# A nanobody against a Shewanella DUF2384 protein

The target was the DUF2384 domain-containing protein from Shewanella sp. SG41-4.

Target sequence: MTTKDEFDALLINHDDVKKEVLALFNGRCDVALEWLKETRPQLMGVSPSSIIDTDKQRVLDLIFQIKTGDIS

Starting nanobody, numbered sequentially along the chain: QVQLVESGGGLVQPGGSLRLSCVASGFTFEFWIENWFRQAPGKEREFVAGVILASDETYYADSVKGRFTVSRDDAKNTVYLQMNSLKPEDTGVYYCKRQGVLRDDYLWGQGTQVTVSS

Modelled complex:
């Protein structure tokens, strides 16, 4: 399974998140996938990928906080 | 070593225009966002506009949409904020900020004063 295949599989039902992370990383699926898998203090120590199916709004909110400089 | 320097602020009448510059130096990582913020006396700093440097996607606060435009000159490592149709409520110190996307790194500039008054 390629990195692109894993990325597409992770985000198969999440076109909104897929669009946002590809914009952050200029279409680099490999970098976007790494970002999705890394645990985040802003998500209380879980990764975006671990909550994408159960609490997608928190992932979208994190992306907006990054874009608007409202993270710490 | 790493630095952001704003310039281009000044006094302008309502309806006028200014172009702010944010010159970046010393940044070695890819995938940054650059934002503009402003702060009026006695108020909290507020988001104005931003750009995702990797993809050139720009985005704006509702209060400035249609009047302000972000642009860049990569050769000069500079991001611009073109401010048109300025209003007294646009008065404040304008800051550029770089936010790392992969790393939780950020840097603020020192600010440049914009005053919109008759």
């Amino acid at each position: 399974m390629t990195t692109k295949d894993e990325f597409d599989a992770l985000l198969i039902n999440h076109d909104d998140v897929k669009k946002e992370v590809l914009a952050l990383f200029n279409g680099r699926c490999d970098v976007a996938l790494e970002w999705l898998k890394e645990t985040r203090p802003q998500l209380m120590g879980v990764s975006p990928s671990s909550i994408i199916d159960t609490d997608k709004q928190r992932v979208l909110d994190l992306i907006f906080q990054i874009k608007t400089g409202d993270i710490s | 070593q790493v630095q952001l320097v704003e310039s281009g602020g000044g006094l302008v009448q309502p309806g006028g225009s200014l172009r702010l510059s944010c010159v970046a130096s010393g940044f070695t990582f890819e995938f940054w966002i650059e934002n503009w913020f402003r702060q009026a006396p006695g108020k909290e700093r507020e988001f104005v506009a931003g750009v995702i440097l990797a993809s050139d996607e720009t985005y704006y606060a509702d209060s400035v949409k249609g009047r302000f435009t972000v642009s860049r000159d990569d050769a000069k490592n500079t991001v611009y904020l073109q401010m048109n149709s300025l209003k007294p409520e646009d008065t404040g110190v304008y800051y550029c900020k770089r936010q790392g996307v992969l790393r939780d790194d950020y840097l603020w500039g020192q600010g440049t004063q914009v005053t919109v008054s008759s």

All structures and outcomes here were predicted by a model rather than measured, and real binding may differ.

## CDR1, CDR2 and the target's Phe25 region

The first candidate mutated the nanobody's Glu30 to Asp, Phe31 to Tyr and Ile33 to Val, and had higher predicted affinity than the starting design. Tyr31 still lay against target Phe25 and Val31, while the smaller Val33 kept target Lys67 but let go of Ile66. Asp30 made no lasting contact, and Ala54 newly met target Asn26. No single mutation could be credited, and all three entered the template, the best design so far.

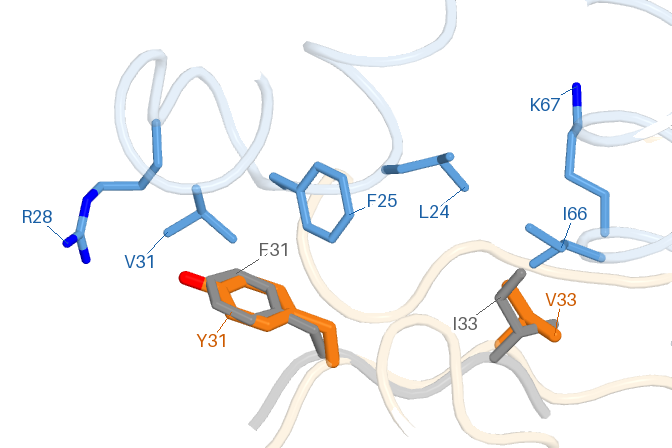
Phe31 to Tyr and Ile33 to Val near target Phe25, Val31 and Lys67, with old side chains gray, new ones orange and target residues blue. These views use one predicted model apiece and draw its polar contacts as dashes; the description keeps to bonds found in a majority of the models.

Our calculations indicated that Tyr31 to Phe, Ile52 to Val and Asp104 to Thr strongly disfavored complex formation. Phe31 kept the same partners, and position 104 remained peripheral. However, Val52 no longer reached target Ala23, and Leu102 lost target Trp35, suggesting looser hydrophobic packing.

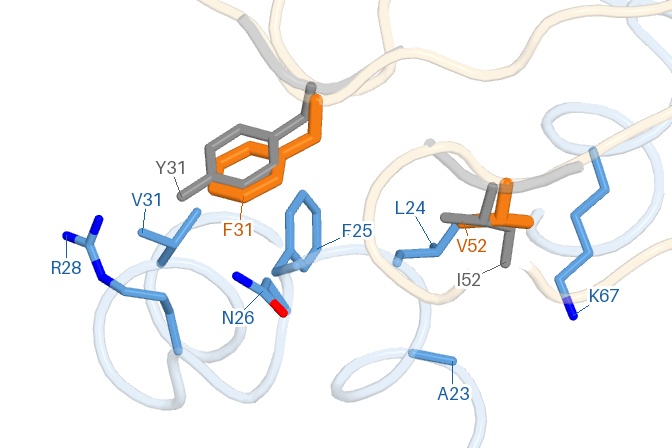
Tyr31 to Phe and Ile52 to Val near target Ala23, Leu24, Phe25 and Val31.

Ile52 to Val, Tyr59 to Asn and Leu102 to Asn greatly weakened predicted affinity. The model could not place this candidate reliably. In the template, Tyr59 rested on target Lys67 and hydrogen-bonded to its backbone, while Leu102 covered target Phe25, Val31 and Trp35. Small, polar asparagine probably replaced neither well.

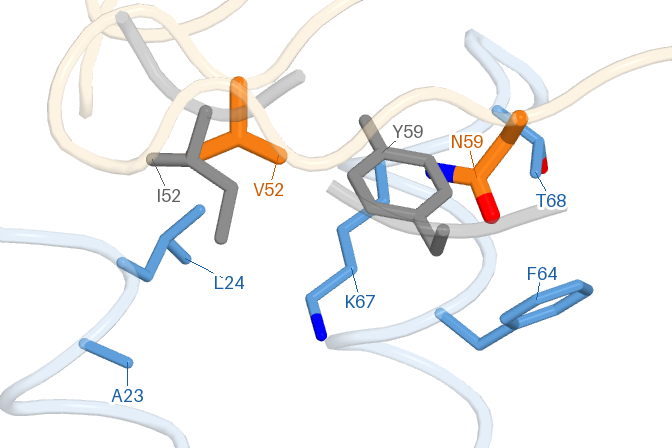
Ile52 to Val and Tyr59 to Asn near target Leu24 and Lys67.

With Tyr31 to Phe, Trp32 to Tyr, Leu53 to Lys and Leu102 to Phe, predicted affinity was lower than the template's. Phe102 added target Glu34 and a backbone hydrogen bond to target Arg40, and Asp104 bonded to target Gln42. Position 31 kept its partners, and positions 32 and 53 had none. These contacts did not explain the decline.

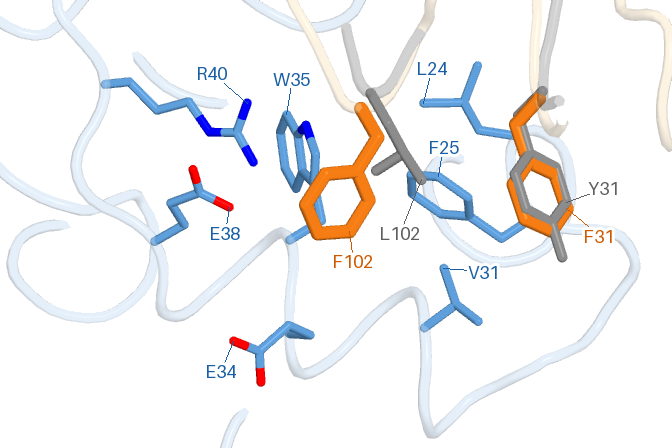
Leu102 to Phe and Tyr31 to Phe near target Phe25, Val31, Trp35 and Arg40.

## Nanobody position 101 and its neighbors

Our calculations indicated that Tyr31 to Ile, Ile52 to Ser, Gly100 to Arg and Val101 to Tyr heavily disfavored binding. No dependable complex emerged. Val101 had nestled among target Leu24, Phe25 and Ile66, where tyrosine may have been too large. Serine also removed a hydrophobic group that had touched Leu24.

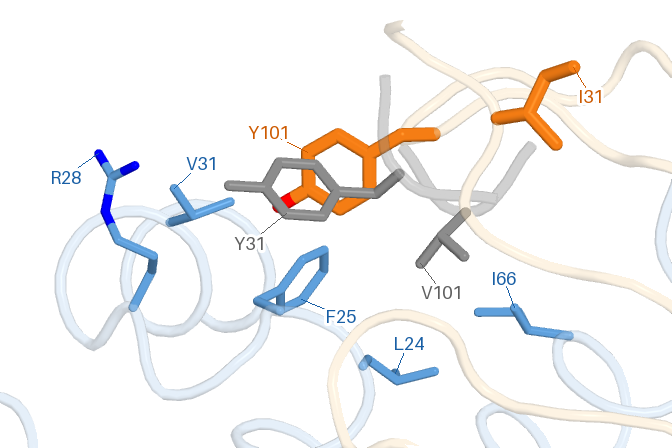
Val101 to Tyr and Tyr31 to Ile, overlaid on the template's pose near target Leu24, Phe25 and Ile66.

Val33 to Ile, Leu53 to Ser, Ser55 to Asn and Val101 to Ile sharply weakened predicted affinity. Ile33 regained target Ile66, but Ile101 lost it. Asn55 lacked serine's hydrogen bond to the backbone of target Ala23, and Ile52 also left Ala23. These losses may have outweighed new contacts with target Gly69 and Arg40.

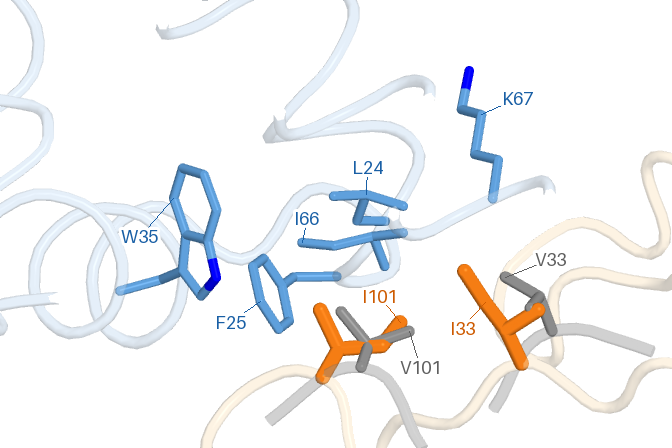
Val101 to Ile and Val33 to Ile near target Leu24, Phe25, Ile66 and Lys67.

The candidate with Ser55 to Asn, Val101 to Ile and Leu102 to Phe had lower predicted affinity. Here Asn55 kept the bond to target Ala23, Ile101 added a backbone hydrogen bond to target Trp35, and Phe102 extended to target Glu34, Glu38 and Arg40. Ile52 lost target Lys67, but otherwise the contacts offered little explanation.

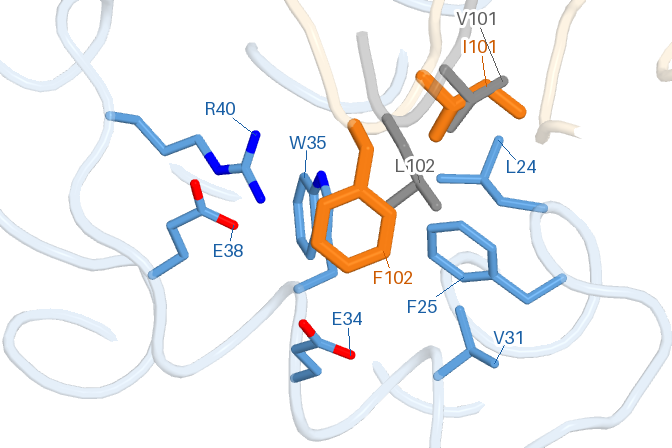
Leu102 to Phe and Val101 to Ile near target Phe25, Glu34, Trp35 and Glu38.

Our calculations indicated that Asp30 to Ser, Val101 to Ile and Asp105 to Leu strongly disfavored the complex. Ile101 kept valine's partners, and positions 30 and 105 stayed clear of the target. Only Ala54's contact with target Asn26 disappeared, which hardly explained so large a drop.

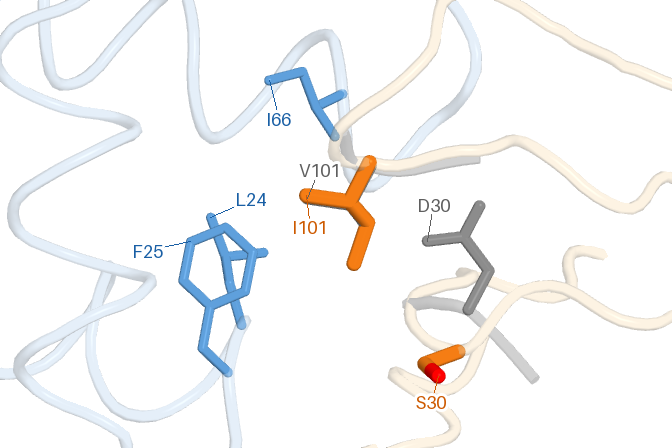
Val101 to Ile and Asp30 to Ser, with target Leu24, Phe25 and Ile66.

Lys97 to Glu, Gly100 to Ile and Val101 to Trp severely weakened predicted affinity. The binding position became uncertain. Lys97 had donated a hydrogen bond to the backbone of target Gly69, which charged glutamate cannot do, and tryptophan probably crowded the site beside target Leu24.

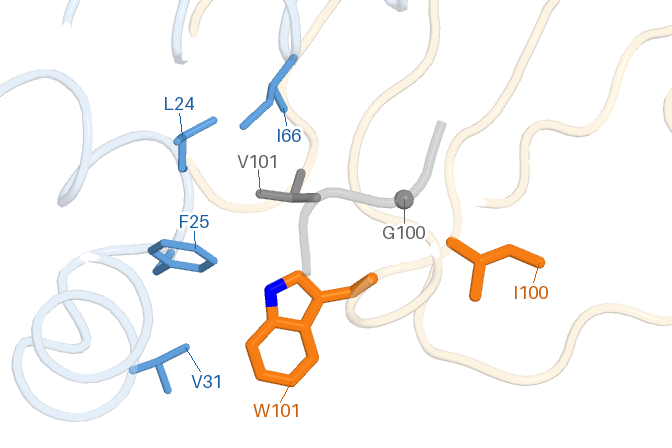
Val101 to Trp and Gly100 to Ile, overlaid on the template's pose near target Leu24, Phe25 and Ile66.

For Ala54 to Tyr, Glu57 to Arg, Tyr59 to Glu and Val101 to Tyr, predicted affinity was far lower. No trustworthy arrangement was found. Glu57 had formed a salt bridge with target Lys67, which arginine would be expected to repel. The candidate also lost Tyr59's ring and again put an aromatic at 101.

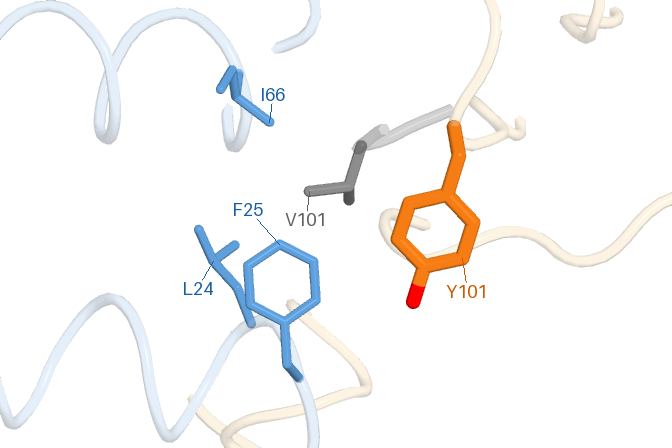
Val101 to Tyr, overlaid on the template's pose near target Leu24, Phe25 and Ile66.

## CDR3 and the target's Ile66 to Ile71 stretch

Our calculations indicated that Trp32 to Tyr, Ile52 to Val, Gln99 to Phe and Val101 to Ile favored complex formation. Whereas Gln99 had touched target Gly69 and Ile71, Phe99 spanned Ile66 and Ile71, a suitably nonpolar setting. Ile101 added target Trp35, and Asn35 and Lys97 gained hydrogen bonds to the target backbone at Gly69 and Ile71, respectively. Val52 lost target Ala23, and Tyr32 made no contact.

All four mutations joined the template. The other three had appeared in poorer candidates, so Phe99 was a plausible contributor, though it was never tested alone.

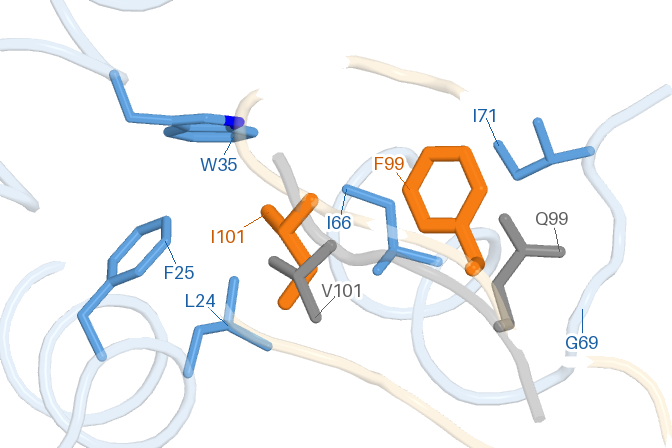
Val101 to Ile and Gln99 to Phe near target Trp35, Ile66 and Ile71.

Asn35 to Leu, Ser55 to Val and Ile101 to Phe greatly weakened predicted affinity. The model settled on no clear complex. Leucine could not make Asn35's hydrogen bonds to the backbone of target Lys67 and Gly69, and a ring at 101 again seemed a poor fit.

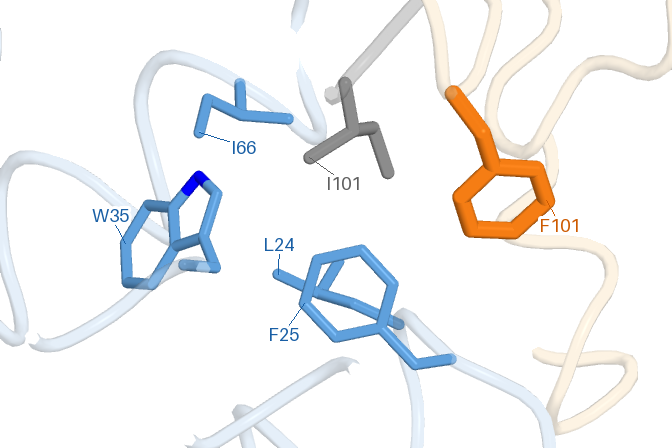
Ile101 to Phe, overlaid on the template's pose near target Leu24, Phe25, Trp35 and Ile66.

With Tyr31 to Glu, Tyr59 to Gly, Leu102 to Tyr and Asp104 to Glu, predicted affinity was far below the template's. The geometry was unreliable. Glu31 would have brought charge to target Phe25 and Val31, and Gly59 had no side chain for target Lys67. Whether Glu104 could preserve aspartate's salt bridge with target Arg40 remained unknown.

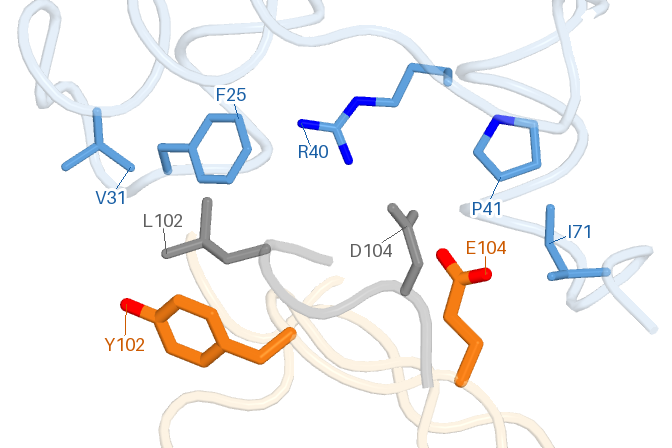
Leu102 to Tyr and Asp104 to Glu, overlaid on the template's pose near target Phe25, Val31 and Arg40.

Our calculations indicated that Val33 to Thr, Phe99 to Ile, Ile101 to Leu and Leu102 to Phe strongly disfavored binding. No convincing placement resulted. The CDR3 residues facing target Phe25, Ile66 and Ile71 remained hydrophobic, so shape may have mattered, although the more polar Thr33 could also have contributed.

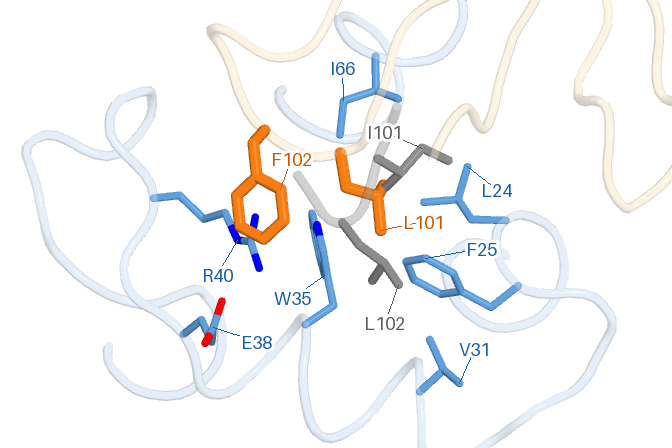
Ile101 to Leu and Leu102 to Phe, overlaid on the template's pose near target Phe25, Trp35 and Ile66.

Val33 to Ile, Phe99 to Leu and Tyr106 to Thr sharply weakened predicted affinity. Ile33 kept target Lys67, but Leu99 lost target Ile71 and Thr106 lost target Ser72. Lys97's bond to Ile71 and Ile101's contact with target Trp35 also vanished. Although Tyr31 gained a hydrogen bond to target Arg28, the smaller side chains apparently released the target's C-terminal end.

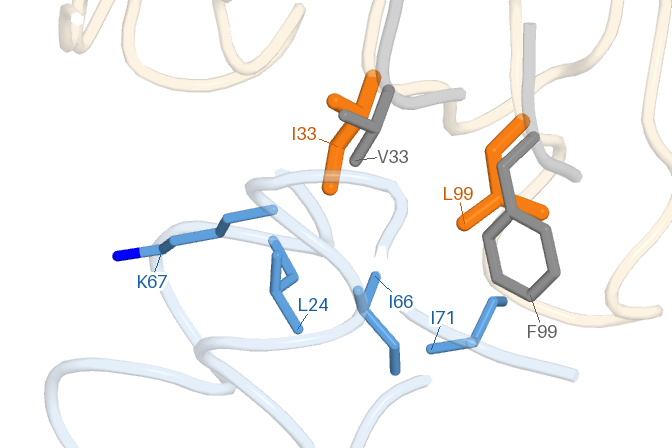
Val33 to Ile and Phe99 to Leu near target Ile66, Lys67 and Ile71.

## Around the target's Lys67 and Ala23

The candidate with Val33 to Leu, Tyr59 to Thr and Tyr106 to Asp had far lower predicted affinity. Its placement was unresolved. Val33 and Tyr59 had both touched target Lys67, and Tyr106 had touched target Ser72. A lysine's long hydrocarbon stem can lie against a ring, which threonine could not supply.

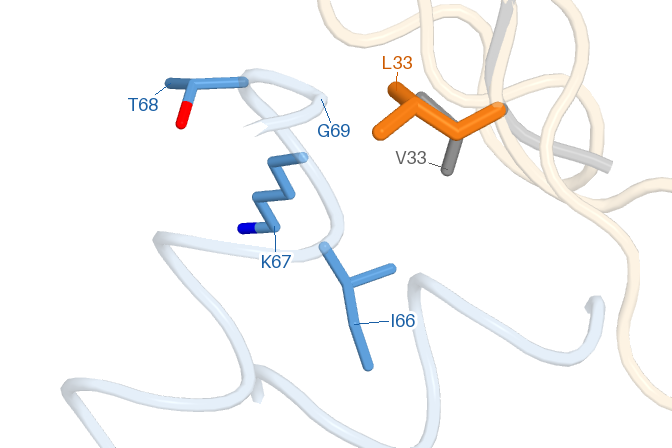
Val33 to Leu, overlaid on the template's pose near target Ile66 and Lys67.

Our calculations indicated that Val33 to Thr, Tyr59 to Ala and Tyr106 to Phe heavily disfavored complex formation. The model again gave no firm arrangement. Keeping a ring at 106 was not enough, pointing toward the changes beside target Lys67.

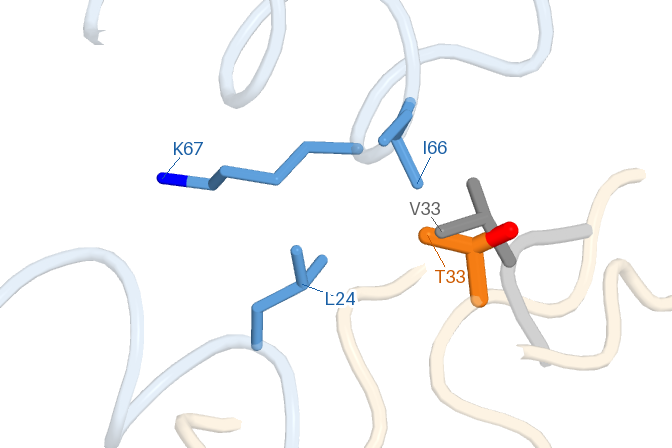
Val33 to Thr near target Leu24, Ile66 and Lys67.

Leu53 to Ser, Ser55 to Asn and Arg103 to Ser improved predicted affinity. Positions 53 and 103 had no stable target contact before or after, and Asn55 only grazed target Ala23, which serine had rested against. Ile101 traded its packing against target Trp35 for a backbone hydrogen bond. The contacts did not clearly explain the gain, and Ser53 and Asn55 had earlier appeared together in a much poorer candidate. All three mutations were kept.

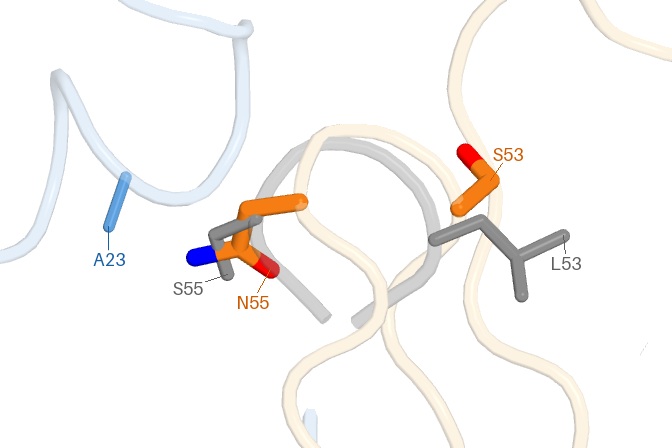
Ser55 to Asn and Leu53 to Ser, with target Ala23.

## The whole interface

That last candidate was the best overall, with a confidently modelled interface and far higher predicted affinity than the starting design.

Final sequence: QVQLVESGGGLVQPGGSLRLSCVASGFTFDYYVENWFRQAPGKEREFVAGVVSANDETYYADSVKGRFTVSRDDAKNTVYLQMNSLKPEDTGVYYCKRFGILSDDYLWGQGTQVTVSS

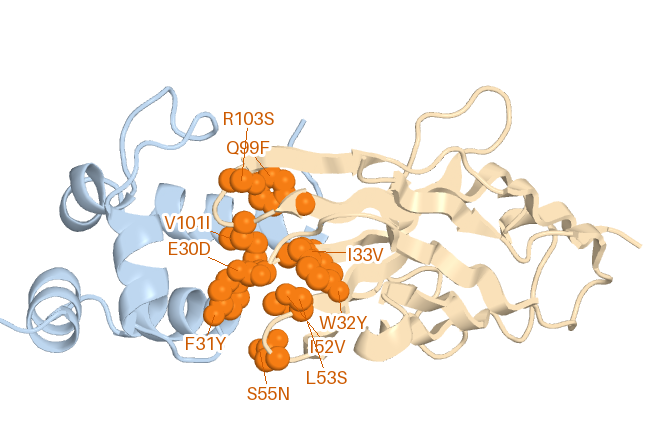
The final complex, with the target pale blue, the nanobody pale orange and side chains that differ from the start as orange spheres.

Because mutations always came in groups, preferences at single positions were inferences. The predictions favored covering target Leu24, Phe25, Val31 and Trp35 with the nanobody's Tyr31, Val52, Ile101 and Leu102, and placing an aromatic Phe99 across target Ile66 and Ile71. Around target Lys67, they favored a compact Val33, an acidic Glu57 and the ring of Tyr59. Asn35 and Lys97 supplied hydrogen-bond donors for the target backbone between Lys67 and Ile71, while the acidic Asp104 paired with target Arg40.

The predictions went against candidates that put an aromatic at 101, replaced Tyr59 or Leu102, shrank Phe99, removed the donors at 35 or 97, or made position 57 positive. Overall, they favored closely fitted hydrophobic side chains bordered by well-matched polar groups, rather than added bulk.